Our target is the plastocyanin-like domain of outer membrane protein H.8 from Neisseria meningitidis serogroup B: GNCAATVESNDNMQFNTKDIQVSKACKEFTITLKHTGTQPKASMGHNLVIAKAEDMDGVFKDGVGAADTDYVKPDDARVVAHTKLIGGGEEASLTLDPAKLADGEYKFACTFPGHGALMNGKVTLVD

Our starting binder is this nanobody, numbered sequentially along the chain: QVQLVESGGGLVQPGGSLRLSCAASGIKDGETIMGWYRQAPGKQRELVARSISEGLGAYADSVKGRFTISRDNDKSTVYLQMNSLKPEDTAVYYCNILEINLSEGSVRQSWGQGTQVTVSS

Co-folded model of the target and the binder:
């Protein structure tokens, strides 16, 4: 299968998908986040953060004070991978090993303070 | 429509304090996120503080430890306590609200008219 995916985000605090399918046949999978809006990082910044569904609320809470590290707590063991925070017109990527998704249910979300309520979805490991 | 009314700005000496208030009206059912941004002449508007829920807020590094955001959900009001003010804090301060409608999967952003804070000896 394809070993890369592109996800868009916008000025309406939305991702363009609720499900990212990751092929377990890939040795390495790359997700590219695009911000199609025009608002700056400080007001409508987005990232893409992957963690287990059960851990995501803790990742949000601990990320609120982590502005210097893209609103992700440094060395958060619950985070499989994350992009940098980007503003309108920018892109960023993450790379992950699909095997790290096999032990539970995983989600993706934006951890910019307050965005996770709308900006989240599931990460589905597929053949 | 949501209306945001800011108050509490003014002129203050360095080291002084101010308390900004922003009252929101016209909010529909759903969750809201309220916060403060500021814009100094010739600069871009920047986030100052954002209240995610009662007791949980995010702050710009430049104000951390000096400013405190709080909210009163019953009154739909957000406050910014600004202590140890510096000339660099001089700006127009804007209230911001995000209304999140989980049923429609949408967000509506609204801004206040701004209140001037001037820190000068």
């Amino acid at each position: 299968g394809n070993c890369a995916a592109t996800v868009e985000s916008n000025d309406n605090m939305q991702f363009n998908t609720k499900d990212i399918q990751v092929s377990k046949a890939c040795k390495e999978f790359t997700i590219t986040l695009k911000h199609t809006g025009t608002q700056p990082k400080a007001s409508m910044g987005h990232n893409l953060v992957i963690a287990k569904a059960e851990d995501m609320d803790g990742v949000f809470k601990d990320g609120v004070g982590a502005a210097d590290t893209d609103y992700v707590k440094p060395d958060d063991a619950r985070v499989v991978a994350h992009t940098k925070l980007i503003g309108g017109g920018e892109e960023a990527s993450l790379t992950l090993d699909p095997a790290k998704l096999a032990d539970g249910e995983y989600k993706f979300a934006c951890t910019f303070p307050g965005h996770g309520a709308l900006m989240n979805g599931k990460v589905t490991l597929v053949d | 429509q949501v209306q945001l009314v800011e108050s509490g700005g003014g002129l203050v000496q360095p080291g002084g304090s101010l308390r900004l208030s922003c009252a929101a009206s016209g909010i529909k059912d759903g969750e809201t996120i309220m916060g403060w941004y500021r814009q100094a002449p010739g600069k871009q508007r920047e986030l100052v503080a954002r209240s995610i829920s009662e007791g949980l807020g995010a702050y710009a590094d430049s104000v951390k430890g000096r400013f405190t955001i709080s909210r009163d959900n019953d009154k739909s009001t957000v406050y910014l306590q600004m202590n140890s003010l510096k000339p660099e804090d001089t700006a127009v301060y804007y209230c911001n609200i995000l209304e999140i409608n989980l049923s429609e999967g949408s967000v509506r952003q609204s801004w206040g008219q701004g209140t001037q804070v001037t820190v000068s000896s």

The target's site includes a loop bearing Asn12, Met13 and Gln14, another around Ser43 and Met44, and the stretch from Phe112 through Pro113 and Gly114 to helical Leu118. The binder meets it with all three CDR loops and some framework. Every structure and outcome here comes from computation, not measurement. Each variant is compared with the best design so far, which we call the template.

## Variant 1

Ile100His with Ser106Met, both in CDR3, leaves a weaker predicted binder. In the template, Ile100 rests against the target's Met13 and Leu118, while Ser106 only grazes Leu118. The variant has no reliable pose. Polar histidine may suit those greasy neighbours poorly, but either change could be responsible, and we keep neither.

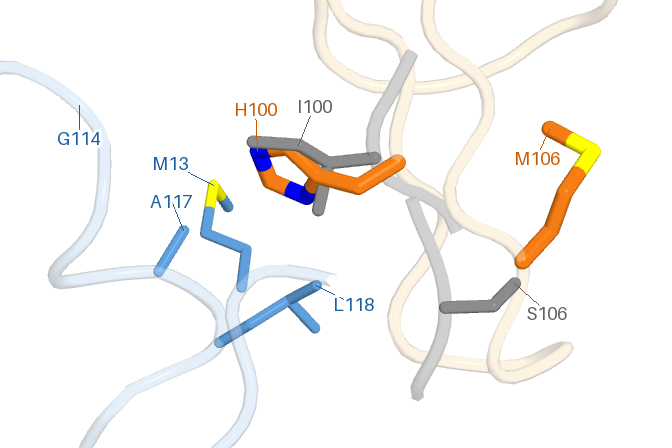
Ile100His and Ser106Met, laid onto the template's pose near Met13 and Leu118, with old side chains gray, new ones orange and target residues blue. Each close-up shows one of several predicted models, with close polar atoms joined by dashes; the text counts only contacts that most of the models share.

## Variant 2

Leu56Val in CDR2 and Gly105Leu in CDR3 render the binder about as sticky as before in the model. Position 56 brushes the target's Val64 either way. Position 105 keeps its hydrogen bond to the target's Gln14, which uses the binder's backbone and so needs no particular side chain. The template stays.

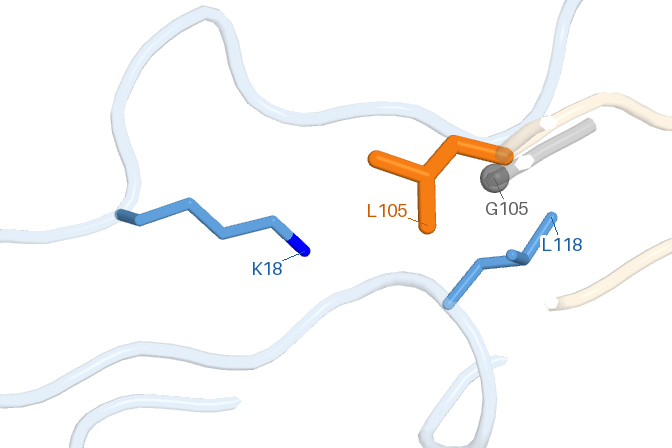
Gly105Leu beside the target's Lys18 and Leu118.

## Variant 3

Introduced into the template, Ile52Gln and Ser106Arg produce a predicted loss in binding. Ile52, in CDR2, lies against the target's Pro113, and Ser106 is at the edge of Leu118. An amide and a charge may be poor partners for these nonpolar surfaces, though without a dependable pose that is only an inference. We drop both.

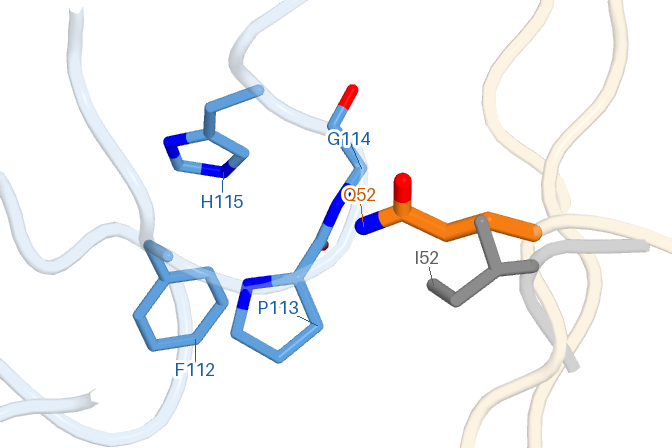
Ile52Gln, laid onto the template's pose near the target's Pro113 and Gly114.

## Variant 4

Following Leu98Trp and Val107Ala in CDR3, the complex is computed to be more stable. Leu98 hardly reaches the target's Met13, whereas tryptophan presses against Asn12, Met13 and Met44. Position 107 meanwhile goes from close to faint contact with Asn12, Met13 and Leu118. One side chain grows as the other shrinks, and we cannot divide the credit. Both enter the template.

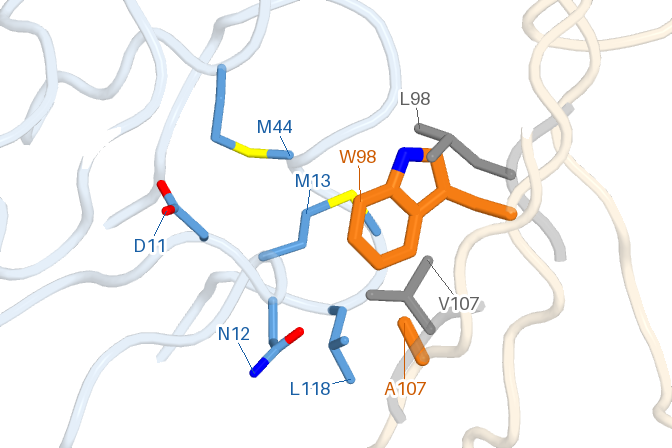
Leu98Trp and Val107Ala among the target's Asn12, Met13, Met44 and Leu118.

## Variant 5

All told, the variant with Gly57Arg and Ala58Gly in CDR2 is predicted to bind more weakly. Gly57 skims the target's Val64, and Ala58 sits against Pro113. The pair removes that alanine's methyl group and moves a flexible glycine along the chain. Either might unsettle the fit, but the pose is too uncertain to tell. The template stands.

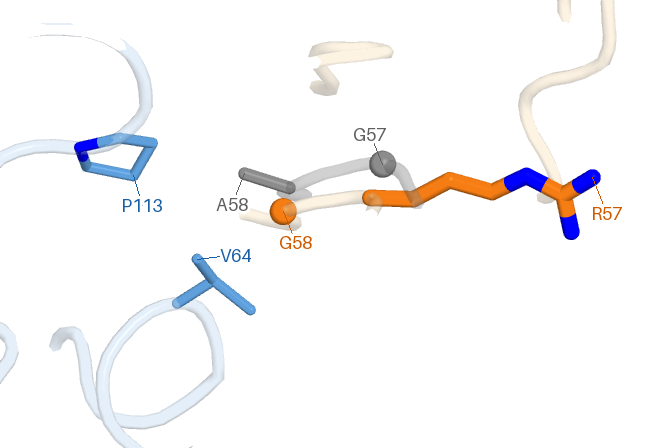
Gly57Arg and Ala58Gly near the target's Val64 and Pro113.

## Variant 6

Arg50Met in CDR2 with Gln109Tyr in CDR3 is likely very detrimental to binding. Arg50 donates a hydrogen bond to the backbone of the target's Pro113, which methionine cannot do, and Gln109 lightly touches the target's Gln39. No convincing pose emerges, so this pair alone cannot tell us which change matters. Neither is kept.

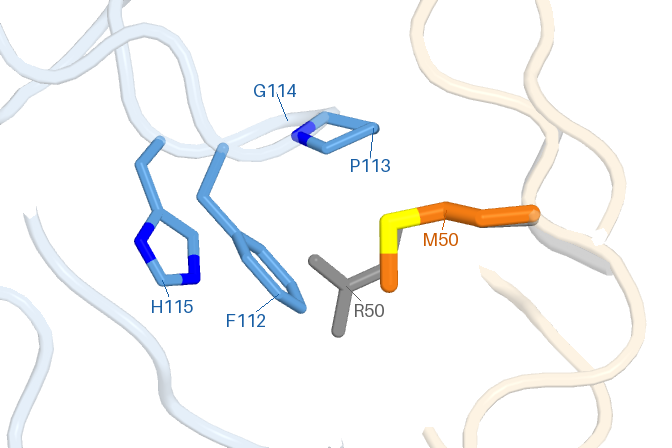
Arg50Met, laid onto the template's pose near the target's Phe112 and Pro113.

## Variant 7

Ile33Ala in CDR1 with Ser106Leu leaves a far weaker predicted binder. Ile33 covers the target's Gly114, which has no side chain to offer, so alanine may fall short. Yet every replacement of Ser106, here just brushing Gln14 and Leu118, has also accompanied a loss. With the pose unresolved, both remain suspects and both are discarded.

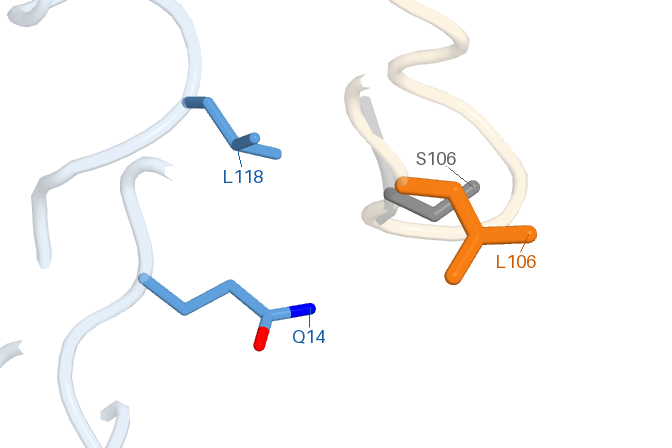
Ser106Leu beside the target's Gln14 and Leu118.

## Variant 8

Trp98Phe alone renders the binder less sticky in the model. Phenylalanine still meets the target's Met13 and Met44 but gives up tryptophan's contact with Asn12. Losing touch with that part of the loop plausibly explains the decline in this template, so tryptophan stays.

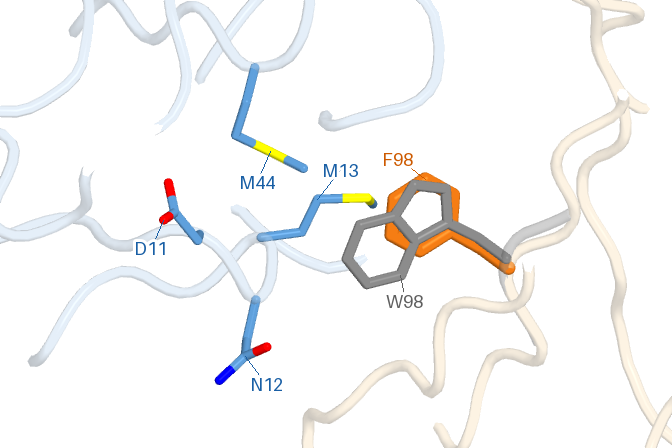
Trp98Phe facing the target's Asn12, Met13 and Met44.

## Variant 9

Arg50Met with Ile52Leu produces essentially no net change in predicted binding. Met50 trades the hydrogen bond to the target's Pro113 for packing against it, while Leu52 only skims Val64, Pro113 and Gly114. Elsewhere, the binder's Ile100 settles onto Met13, and its Tyr37 loses a hydrogen bond to Ser43's backbone. We keep the template, but arginine is evidently replaceable, which casts suspicion on Gln109Tyr in variant 6.

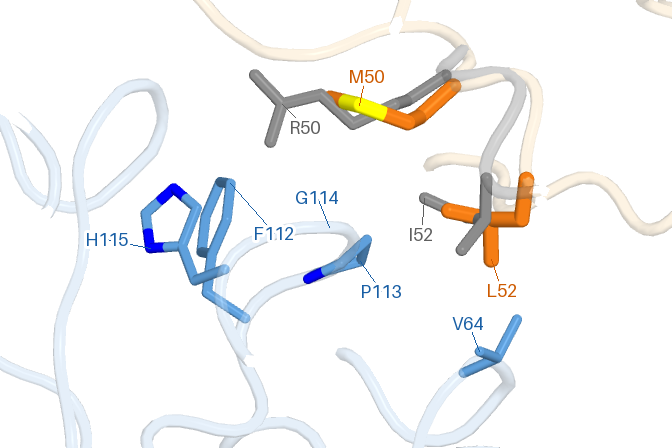
Arg50Met and Ile52Leu around the target's Val64, Pro113 and Gly114.

## Variant 10

Following Arg50Val alone, the modelled complex is far less stable, with no trustworthy pose. The hydrogen bond to the target's Pro113 is no longer possible, but that was true of methionine too. More likely, valine is too short, or branches too near the backbone, to fill the space. Arginine remains.

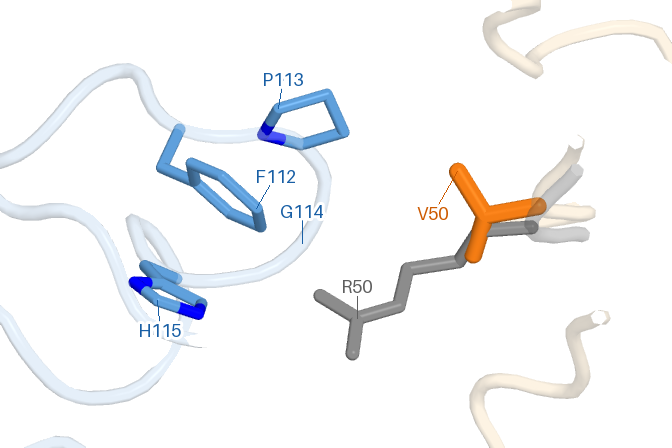
Arg50Val near the target's Phe112 and Pro113.

## Variant 11

The variant with Arg50Ile and Ala107Trp is expected to bind far more weakly, and it cannot be placed with confidence. Isoleucine cannot make arginine's bond to the target's Pro113 and shares valine's early branching. Tryptophan may be too bulky where Ala107 grazes the target's Asn12, Met13 and Leu118. Either could do the damage, and neither goes forward.

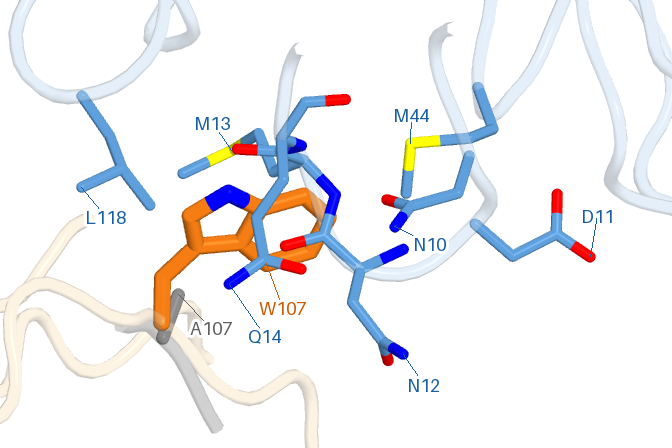
Ala107Trp, laid onto the template's pose near the target's Asn12, Met13 and Leu118.

## Variant 12

Ile52Val with Ile100Leu is likely beneficial for binding. The smaller Val52 still rests on the target's Pro113. Where Ile100 only grazes Met13, Leu100 lies against Leu118, and the binder's Leu102 joins it there. Better coverage of that exposed leucine is a plausible reason, though neither change is tested alone. Both join the template.

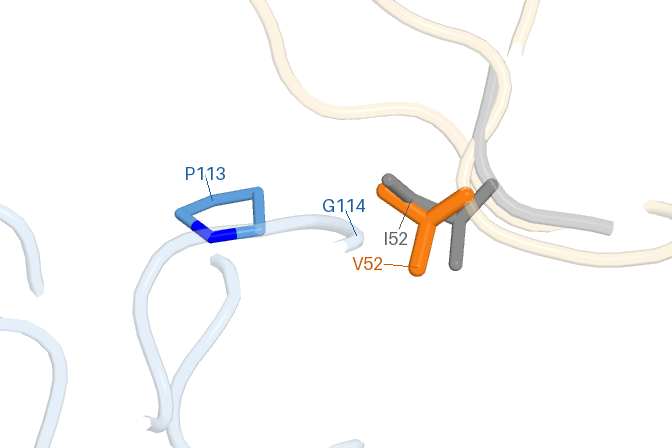
Ile52Val beside the target's Pro113 and Gly114.

## Variant 13

Leu100Trp with Gly105Gln leaves a much weaker predicted binder, without a credible pose. Leu100 fits against the target's Leu118, and Gly105 bonds to Gln14 through its backbone. Since position 105 has already tolerated leucine, crowding by tryptophan is the likelier explanation, though unproven. We retain the template.

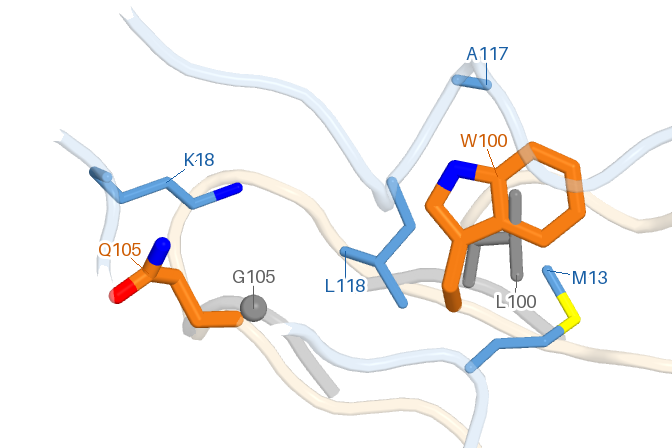
Leu100Trp and Gly105Gln near the target's Met13, Lys18 and Leu118.

## Variant 14

Arg50Leu on its own renders the binder stickier in the model. Arginine's contacts with the target's Pro113, including the hydrogen bond, give way to packing on Phe112. The binder's Val52 also gains Gly114, and its Leu100 gains Met13. Leucine reaches farther than valine and branches later than valine or isoleucine, which may let it fit this nonpolar spot, although the template has also changed since those tests. We adopt Leu50.

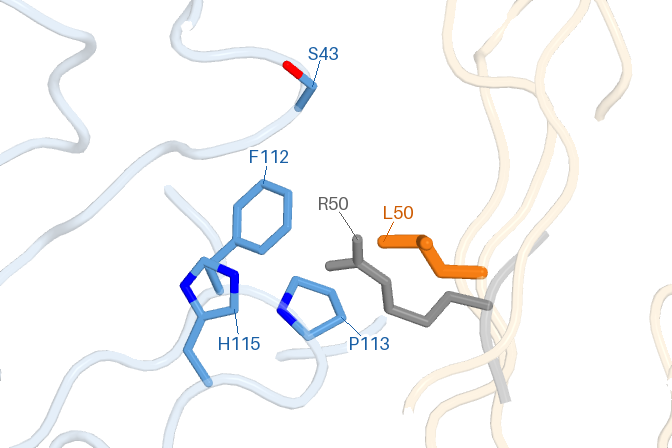
Arg50Leu beside the target's Phe112 and Pro113.

## Variant 15

Glu31Trp in CDR1 with Trp98Met produces a large loss in predicted binding. Trp31 leans on the target's Ala117, which glutamate hardly reaches, and Met98 keeps the contacts with Met13 and Met44. The binder's Trp111 gains Ser43, but its Ile33 loses Met13 and its Val52 loses Gly114. These shifts do not clearly explain so large a drop. Both changes are dropped.

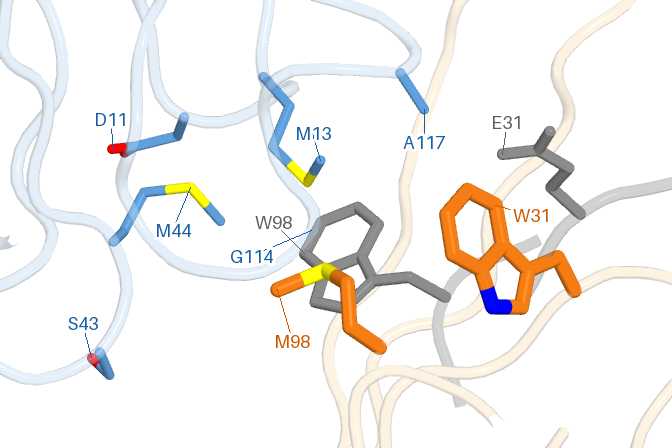
Glu31Trp and Trp98Met near the target's Met13, Met44 and Ala117.

## Variant 16

Following Trp98Leu and Gly105Asn, the complex is predicted to be more stable. Leu98 holds the target's Met13 but releases Met44, and the binder's Ile33 loses Met13. Asn105 keeps the backbone bond to Gln14 and adds a hydrogen bond to Lys18.

Elsewhere, the binder's Ala107 pairs backbone to backbone with Asn12, its Ser106 rests on Gln14, and its Tyr37 bonds to Ala42's backbone. These gains may outweigh the lost packing, so bulk at 98 is apparently not essential. Both changes enter the template, with the credit undivided.

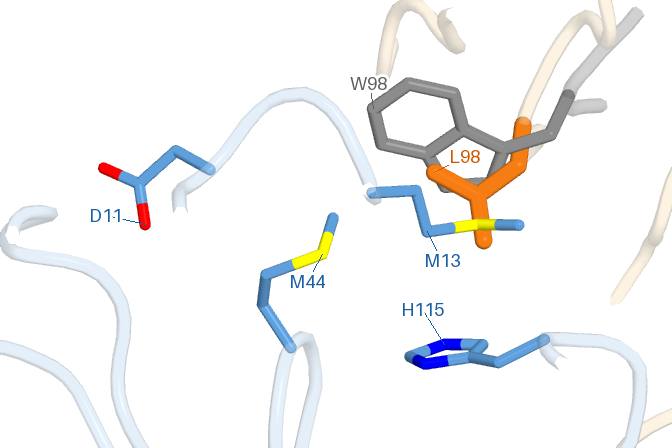
Trp98Leu near the target's Met13 and Met44.

## Variant 17

All told, the variant with Val52Met and Ala107Val is expected to bind far more weakly. Met52 loses valine's hold on the target's Pro113 and finds no lasting replacement. Val107 lies against Asn12, Met13 and Leu118 but forfeits alanine's hydrogen bonds to Asn12. The binder's Leu47 gains Pro113, while Tyr37, Leu50 and Leu56 lose Ala42, Phe112 and Val64, respectively. The larger side chains may be shifting the whole fit. We keep neither.

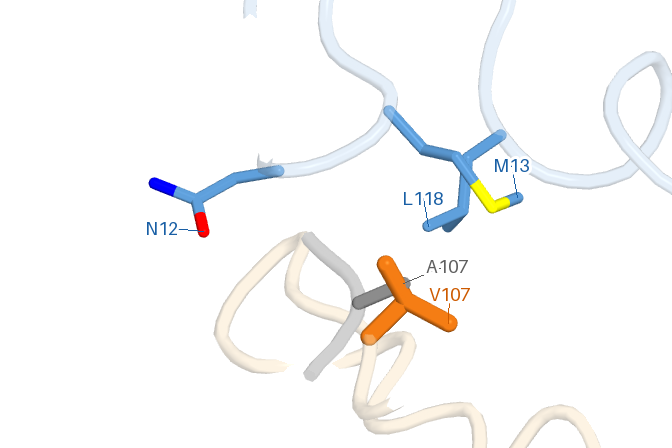
Ala107Val beside the target's Asn12, Met13 and Leu118.

## What this target wants

The best design overall is variant 16: QVQLVESGGGLVQPGGSLRLSCAASGIKDGETIMGWYRQAPGKQRELVALSVSEGLGAYADSVKGRFTISRDNDKSTVYLQMNSLKPEDTAVYYCNILELNLSENSARQSWGQGTQVTVSS

It carries Arg50Leu, Ile52Val, Ile100Leu, Gly105Asn and Val107Ala, with position 98 back at leucine. Its modelled interface is confident, and its predicted binding is far better than the starting design's.

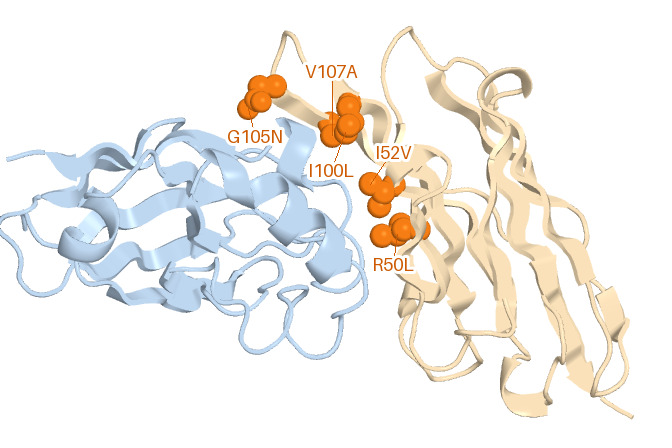
The final complex, with the target pale blue, the binder pale orange and side chains that differ from the start as orange spheres.

The predictions favor moderately sized nonpolar side chains on two patches. The binder's Leu50, Val52, Ala58 and Ile33 cover the target's Phe112, Pro113 and Gly114, while its Leu98, Leu100 and Leu102 cover Met13 and Leu118.

Around these, the predictions favor well-placed hydrogen bonds: from the binder's small Ala107 to the target's Asn12, Asn105 to Gln14 and Lys18, Tyr37 to Ala42, and Gln109 to Gln39. The binder's Asp61 remains near the like-charged Asp68 of the target, an untested pairing.

The clearest thing to avoid is valine at binder position 50. On evidence from paired changes only, the predictions also discourage isoleucine there, long or polar side chains at 52, aromatic rings at 100, enlarging 106, 107 or 109, shrinking 33 or 58, and tryptophan at 31. Above all, they favor side chains that fit these patches while leaving room for the neighbouring hydrogen bonds.